A histidine on one strand of the target offers a binder both a ring to pack against and a backbone edge to pair with. That target is the ferredoxin subunit of a bifunctional 3-phenylpropionate/cinnamic acid dioxygenase from a Gammaproteobacteria bacterium, and the binder is a nanobody. All structures and binding effects here are computed, not measured.

Target sequence: MNLKFHPVADKSELSNNDQLHVSLDEEEILICRENEDYYAISYYCSHATLALEGGYIYNSKIICPYHGAEFCLKTGQALTAPANEEIKKYPLSIEGTTISIGVEQV

Starting nanobody: EVQLVESGGGLVQPGGSLRLSCAASGRTDNIFLMGWYRQAPGKGRELVAGINARIGATGYADSVKGRFTISRDNAKNTLYLQMNSLRPEDTAVYYCAFSRLVRRPGYSRSERYWGQGTLVTVSS

A model of the two together, with the target as the first chain:
Amino acid sequence: MNLKFHPVADKSELSNNDQLHVSLDEEEILICRENEDYYAISYYCSHATLALEGGYIYNSKIICPYHGAEFCLKTGQALTAPANEEIKKYPLSIEGTTISIGVEQV
Amino acid sequence: EVQLVESGGGLVQPGGSLRLSCAASGRTDNIFLMGWYRQAPGKGRELVAGINARIGATGYADSVKGRFTISRDNAKNTLYLQMNSLRPEDTAVYYCAFSRLVRRPGYSRSERYWGQGTLVTVSS
């Protein structure tokens, strides 16, 4: 089992509805805040190599700014067309004010 | 430390065309995303069009698809937005934005840079 957590941000760096892109080795990750909930998902929409960054966040969903596809922030599930594949989620932990992202190691 | 300057805005009649330019200077290494955004009075800023700088893939908001074209000139670090078939609803301040990866210990983080905007008014 080779999941390793990397500290990447402090909670103070994200205001409500903020999004932060981090790149860890081969993973492009978008950190999203909604109220006091924090999520880590794929930076890219599942059907295109276009960023989800800047997509509207609403009721624990993120809306692709290009296609209007909706994804559940809690599960990564595609909720509306044109999306039909889920987006990758990453384990996220908060210790004190430090946000860390879990990435699988070899 | 990236500076962006938009130009090309103005007053145009419905059905007309404008071409916006965004000149980038300063630290332009490691740009991975470039885009145009707009903000109409009393509205939030919304994405108009974007380019994935690594692979050149482009995307458009549904409201402008088929009418607007985003393009770039890598040699000049310039981003363009060709806007055709303009409508009164396209009236807004248009901003270009570049995202650059900045190295941190063990990861990289993006930083986004904005221009000051250029006003586009579509009215008879």

Numbering runs sequentially along each chain, with no antibody scheme. Mutations are always in the binder, and each variant is made from and compared with the reference, the best design so far.

What do T58->W and S108->E do? In CDR2, T58 grazes target L50, while S108 in CDR3 pairs backbones with target S23.

Result: Predicted binding is reduced, and no reliable pose emerges. Added bulk or charge may disturb the fit, but the mutations cannot be separated.

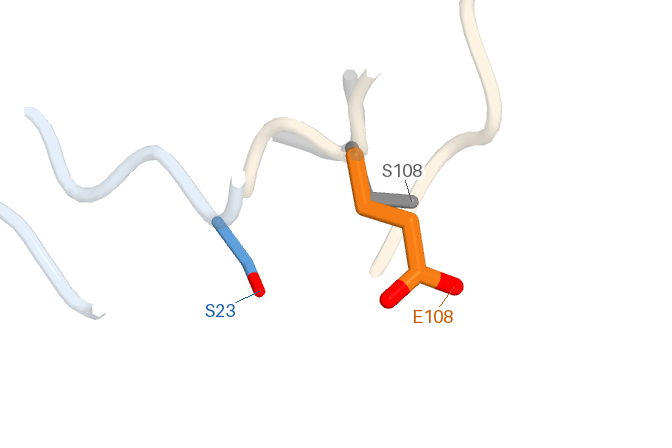
S108->E beside target S23, with the old side chain gray, the new one orange and target residues blue. The close-ups each come from a single predicted structure, whose polar contacts are dashed; some don't hold up in repeat predictions, and the text doesn't count them.

How do F32->H, I55->L and A57->S fare? F32 in CDR1 rests on target H21 and Y43. In CDR2, I55 packs against target T49, and A57 brushes T49 and L50.

Result: Predicted binding is essentially unchanged. H32 and L55 keep the same partners, plausibly because their sizes are similar, and S57 only skims T49.

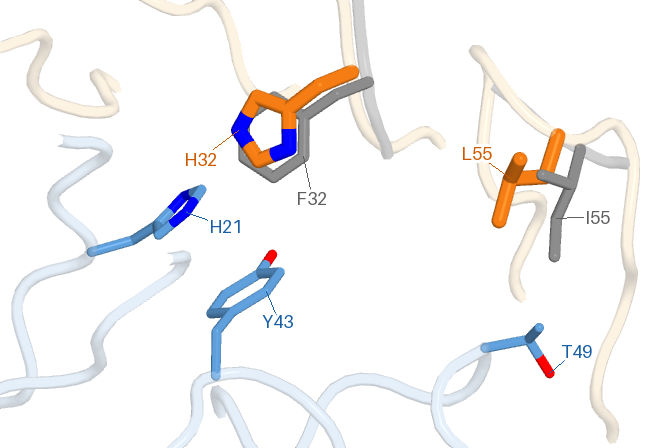
F32->H and I55->L with target H21, Y43 and T49.

What follows from G106->A and R109->G in CDR3? G106 lies lightly against target L24. R109 hydrogen-bonds to the target's V8 backbone, forms a salt bridge with E13 and packs against L20.

Result: Computed binding goes down sharply, leaving the pose uncertain. Glycine offers no side chain for those contacts, though alanine at 106 may also strain the loop.

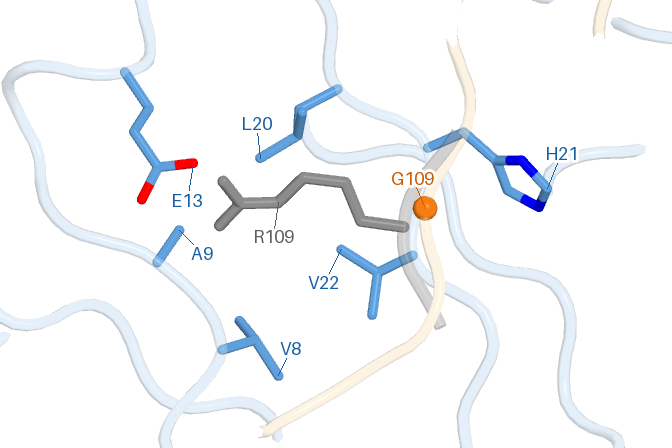
R109->G with target V8, E13 and L20.

Now what of T58->E, Y107->T, S108->Q and R112->S? T58 skims target L50 and S108 pairs with S23. Y107 covers target V8, V22 and L24 and bonds to the V8 backbone, while R112 forms a salt bridge with E53.

Result: Predicted binding is greatly reduced, with no dependable pose. Losing the ring over that hydrophobic patch is one plausible cause among several.

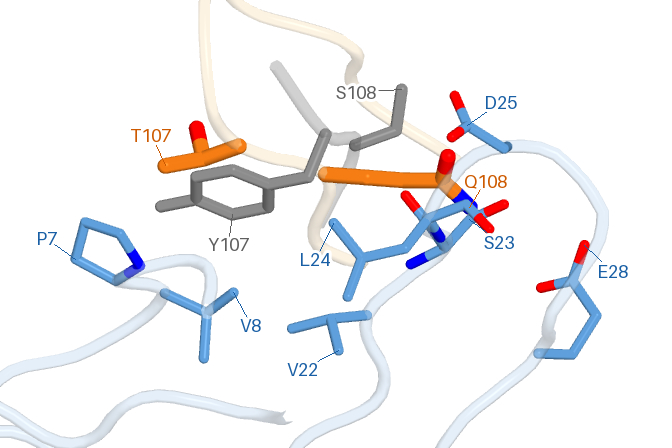
Y107->T and S108->Q, overlaid on the reference pose, with target V8, V22, S23 and L24.

What happens with F32->H, L33->H and N52->D? F32 contacts target H21 and Y43, and neighboring L33 only brushes Y43, A51 and Y66. N52 in CDR2 bonds to the target's T49 backbone.

Result: Computed binding goes up, and this variant becomes the reference. H32 keeps only H21, H33 hydrogen-bonds to target Y66, and D52 bonds to and packs against Y44. Polar partners for these tyrosines probably help, since H32 brought no gain in its earlier combination.

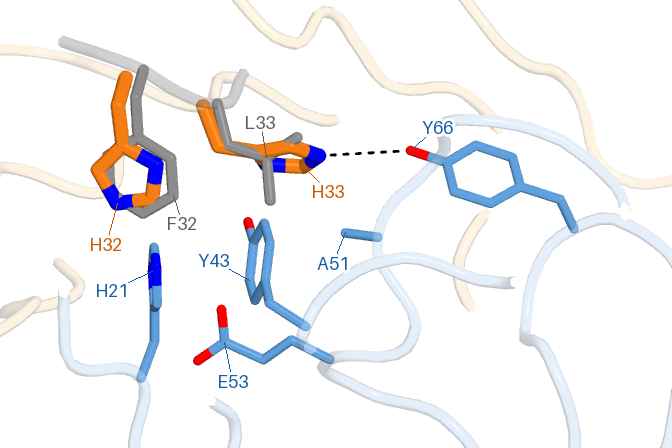
F32->H and L33->H with target H21, Y43 and Y66.

Do N30->D in CDR1 and A53->L in CDR2 matter? Neither original residue has a stable target contact.

Result: Predicted binding holds level. The replacements find no partners either, and the packing of H32 on target H21 and of L101 on target S23 disappears without evident cost.

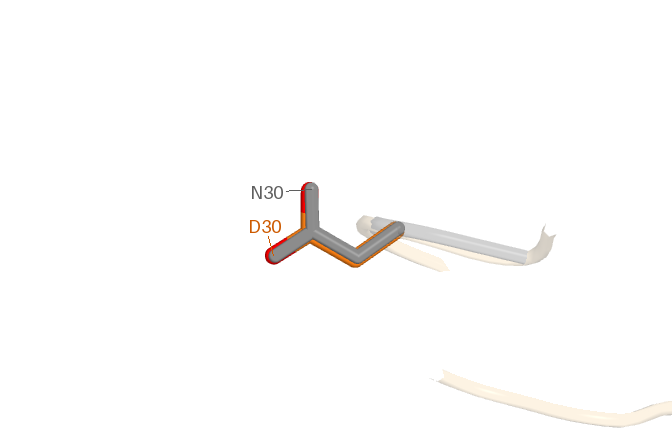
N30->D, with no target residue near enough to draw.

What comes of R109->E and R112->Y? These arginines form salt bridges with target E13 and E53, respectively, and R109 also leans on L20.

Result: Computed binding stays about the same. E109 keeps L20 despite sitting near like-charged E13, and Y112 packs on and hydrogen-bonds to E53. Binder H32 and S110 gain bonds to target Y44 and H21, while H33 loses its bond to Y66. Neither salt bridge appears indispensable.

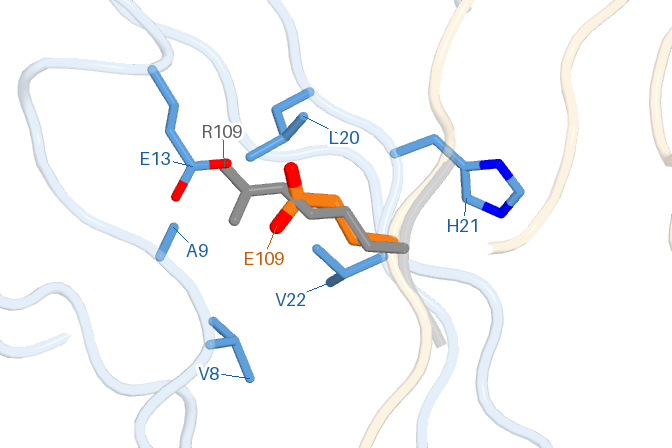
R109->E with target E13 and L20.

How does the combination H32->F, R54->H, A57->S and R109->I perform? H32 rests on target H21, R54 in CDR2 forms a salt bridge with E28, A57 grazes T49, and R109 engages E13 and L20.

Result: Predicted binding is improved, giving a new reference. F32 spreads across target H21, E28 and Y43, S57 bonds to the T49 backbone, and S110 adds a bond to H21. These gains may outweigh the lost salt bridges, as H54 and I109 make only glancing contacts.

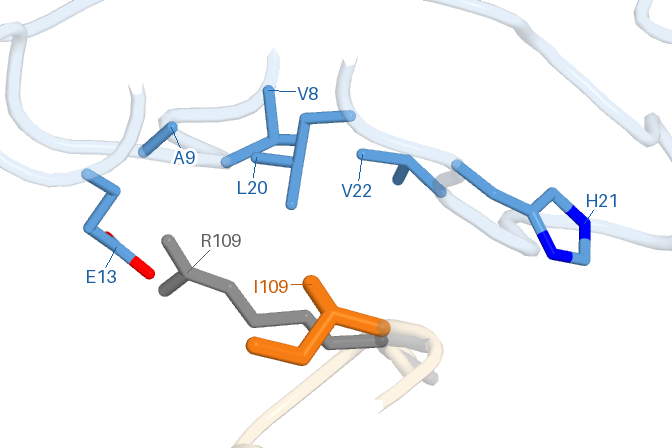
R109->I with target V8, E13, H21 and V22.

What about H54->R and I55->L? H54 skims target E28 and Y44, and I55 packs against Y44 and T49.

Result: There is no clear change in predicted binding. R54 regains the E28 salt bridge, while L55 keeps only Y44. Either the effects cancel or both are small.

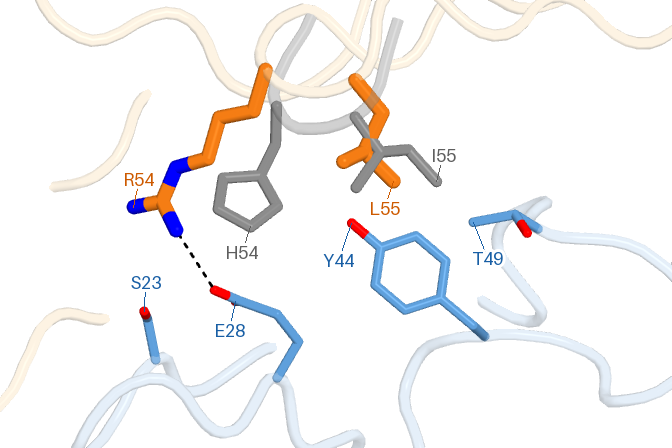
H54->R and I55->L with target E28, Y44 and T49.

Where do H54->Q, G59->Y and S108->A lead? H54 lightly touches target E28 and Y44, G59 in CDR2 brushes L50 and Y66, and S108 pairs with S23.

Result: Computed binding goes down steeply, and the pose is unresolved. Tyrosine may not fit where glycine sits, or the serine hydroxyl may help shape CDR3.

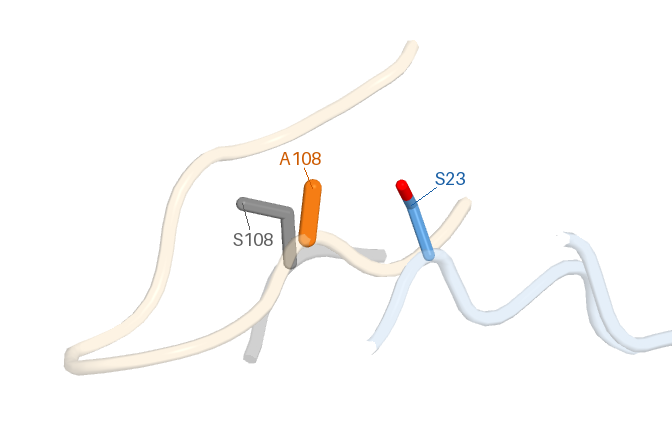
S108->A beside target S23.

What is the effect of F32->G, D52->I and S110->L? F32 covers target H21, E28 and Y43, and D52 bonds to Y44. S110 in CDR3 holds H21 through backbone pairing, a further hydrogen bond and packing.

Result: Predicted binding is much reduced, without a trustworthy pose. Removing an aromatic ring and polar groups together probably costs too much.

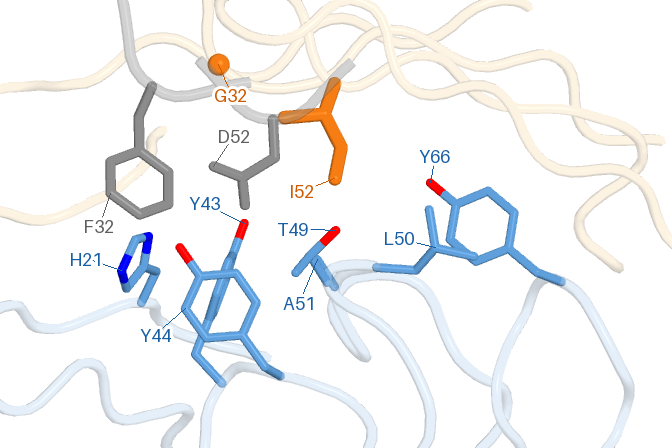
F32->G and D52->I with target H21, Y43 and Y44.

How do I55->Y and S110->N compare with the reference? I55 sits against target Y44 and T49, and S110 grips H21.

Result: Computed binding goes down. Both replacements keep those interactions and others appear nearby, so the contacts do not explain the loss.

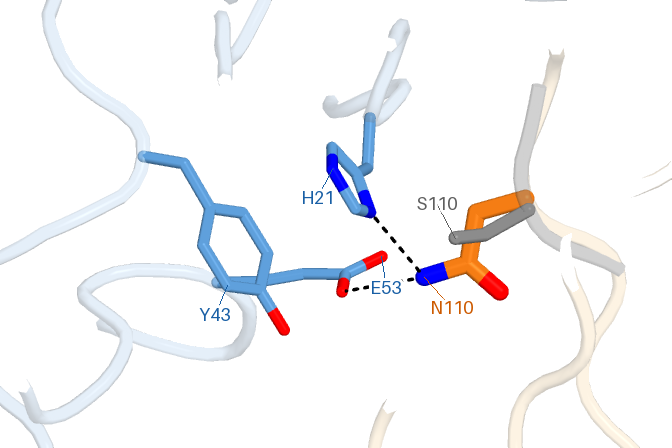
S110->N with target H21, Y43 and E53.

What do I55->L, G59->I and G106->I bring? I55 packs on target Y44 and T49, G59 skims L50 and Y66, and G106 skims L24.

Result: Predicted binding is strongly reduced. L55 keeps its partners, I59 packs on L50 and Y66, and I106 grazes H6 and L24. Binder R104 gains a salt bridge with target E13, but S57 loses its T49 backbone bond. Since L55 is tolerated in other variants, crowding or strain at the former glycines seems likelier.

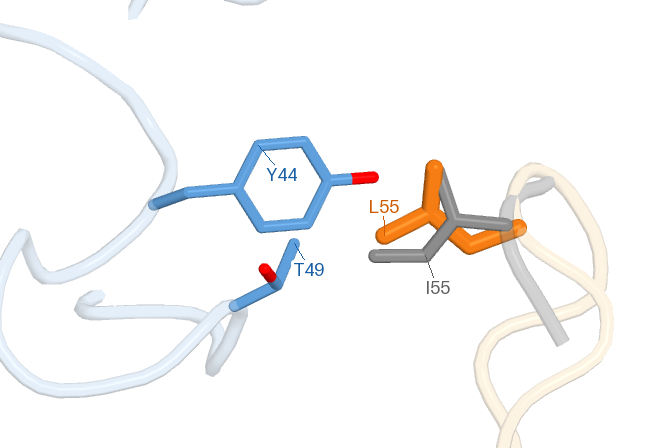
I55->L with target Y44 and T49.

What happens with M34->V, H54->R, I55->R and I109->R? M34 in CDR1 has no lasting target contact, H54 brushes E28 and Y44, and I55 packs on Y44 and T49. I109 grazes V8, E13, H21 and V22.

Result: Predicted binding is effectively unchanged. R54 and R109 restore salt bridges with E28 and E13, R109 reaches L20, R55 keeps the existing packing, and V34 stays out of contact. Exposed charge pairs may barely repay the cost of displacing water.

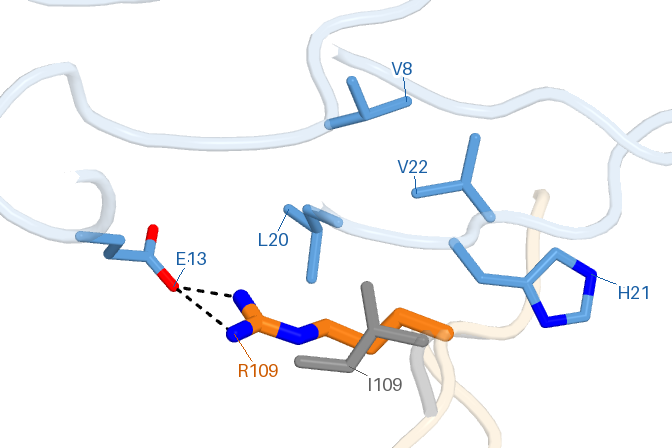
I109->R with target E13 and L20.

And R104->Y with I109->R? R104 in CDR3 has no steady partner, while I109 only skims target V8, E13, H21 and V22.

Result: Computed binding goes up, and the reference takes both mutations. R109 bonds to the V8 backbone, pairs with E13 and packs on L20 and V22. Y104 makes no steady contact but may help position the loop, as R109 brought no net gain in the previous variant.

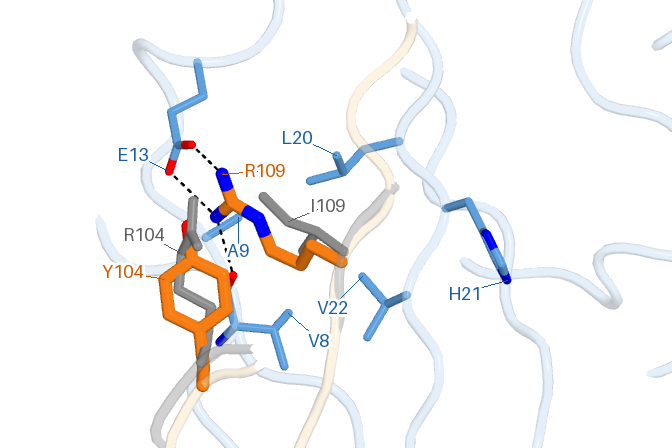
R104->Y and I109->R with target V8, E13, L20 and V22.

What do S57->W, G59->Y, S108->T and R109->H do? S57 bonds to the target's T49 backbone, G59 brushes L50 and Y66, S108 pairs with S23, and R109 spans V8, E13, L20 and V22.

Result: Predicted binding is severely reduced, and no convincing pose is found. Large rings may crowd CDR2, though the CDR3 mutations could share the blame.

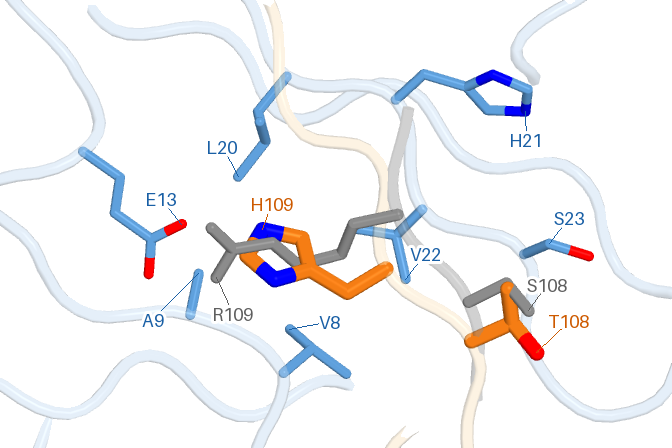
S108->T and R109->H with target V8, E13, L20, V22 and S23.

The best design carries L33->H, N52->D, R54->H, A57->S and R104->Y. Its predicted binding is far better than the start's, and its interface is modelled with confidence.

Final sequence: EVQLVESGGGLVQPGGSLRLSCAASGRTDNIFHMGWYRQAPGKGRELVAGIDAHIGSTGYADSVKGRFTISRDNAKNTLYLQMNSLRPEDTAVYYCAFSRLVRYPGYSRSERYWGQGTLVTVSS

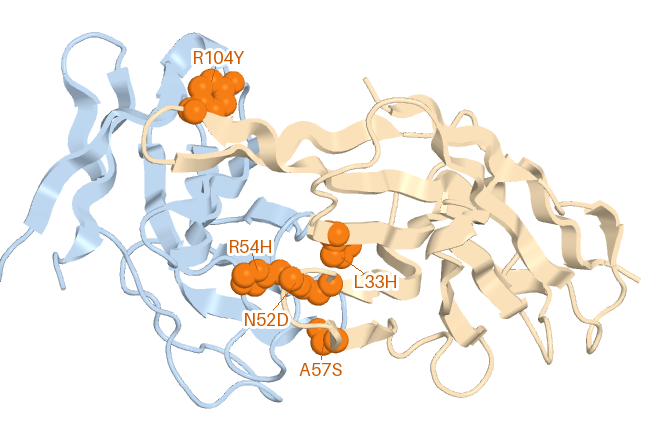
The final complex, with the target pale blue, the binder pale orange and side chains that differ from the start as orange spheres.

The predictions favor a CDR3 that pairs with the target strand at H21 and S23 through small serines at 110 and 108, with aromatic Y107 over target V8, V22 and L24. Arginine at 109 suits the V8, E13 and L20 corner, although other side chains are tolerated, and arginine or tyrosine at 112 can meet target E53.

Elsewhere they favor a ring at binder 32 against target H21, and polar H33, D52 and S57 for target Y66, Y44 and the T49 backbone. I55 packs on target Y44 and T49, and framework L47 on P65 and Y66.

They argue against enlarging G59 or G106 or replacing S108 or S110. Every such variant loses computed binding, though always alongside other mutations. Adding salt bridges offers no dependable predicted gain.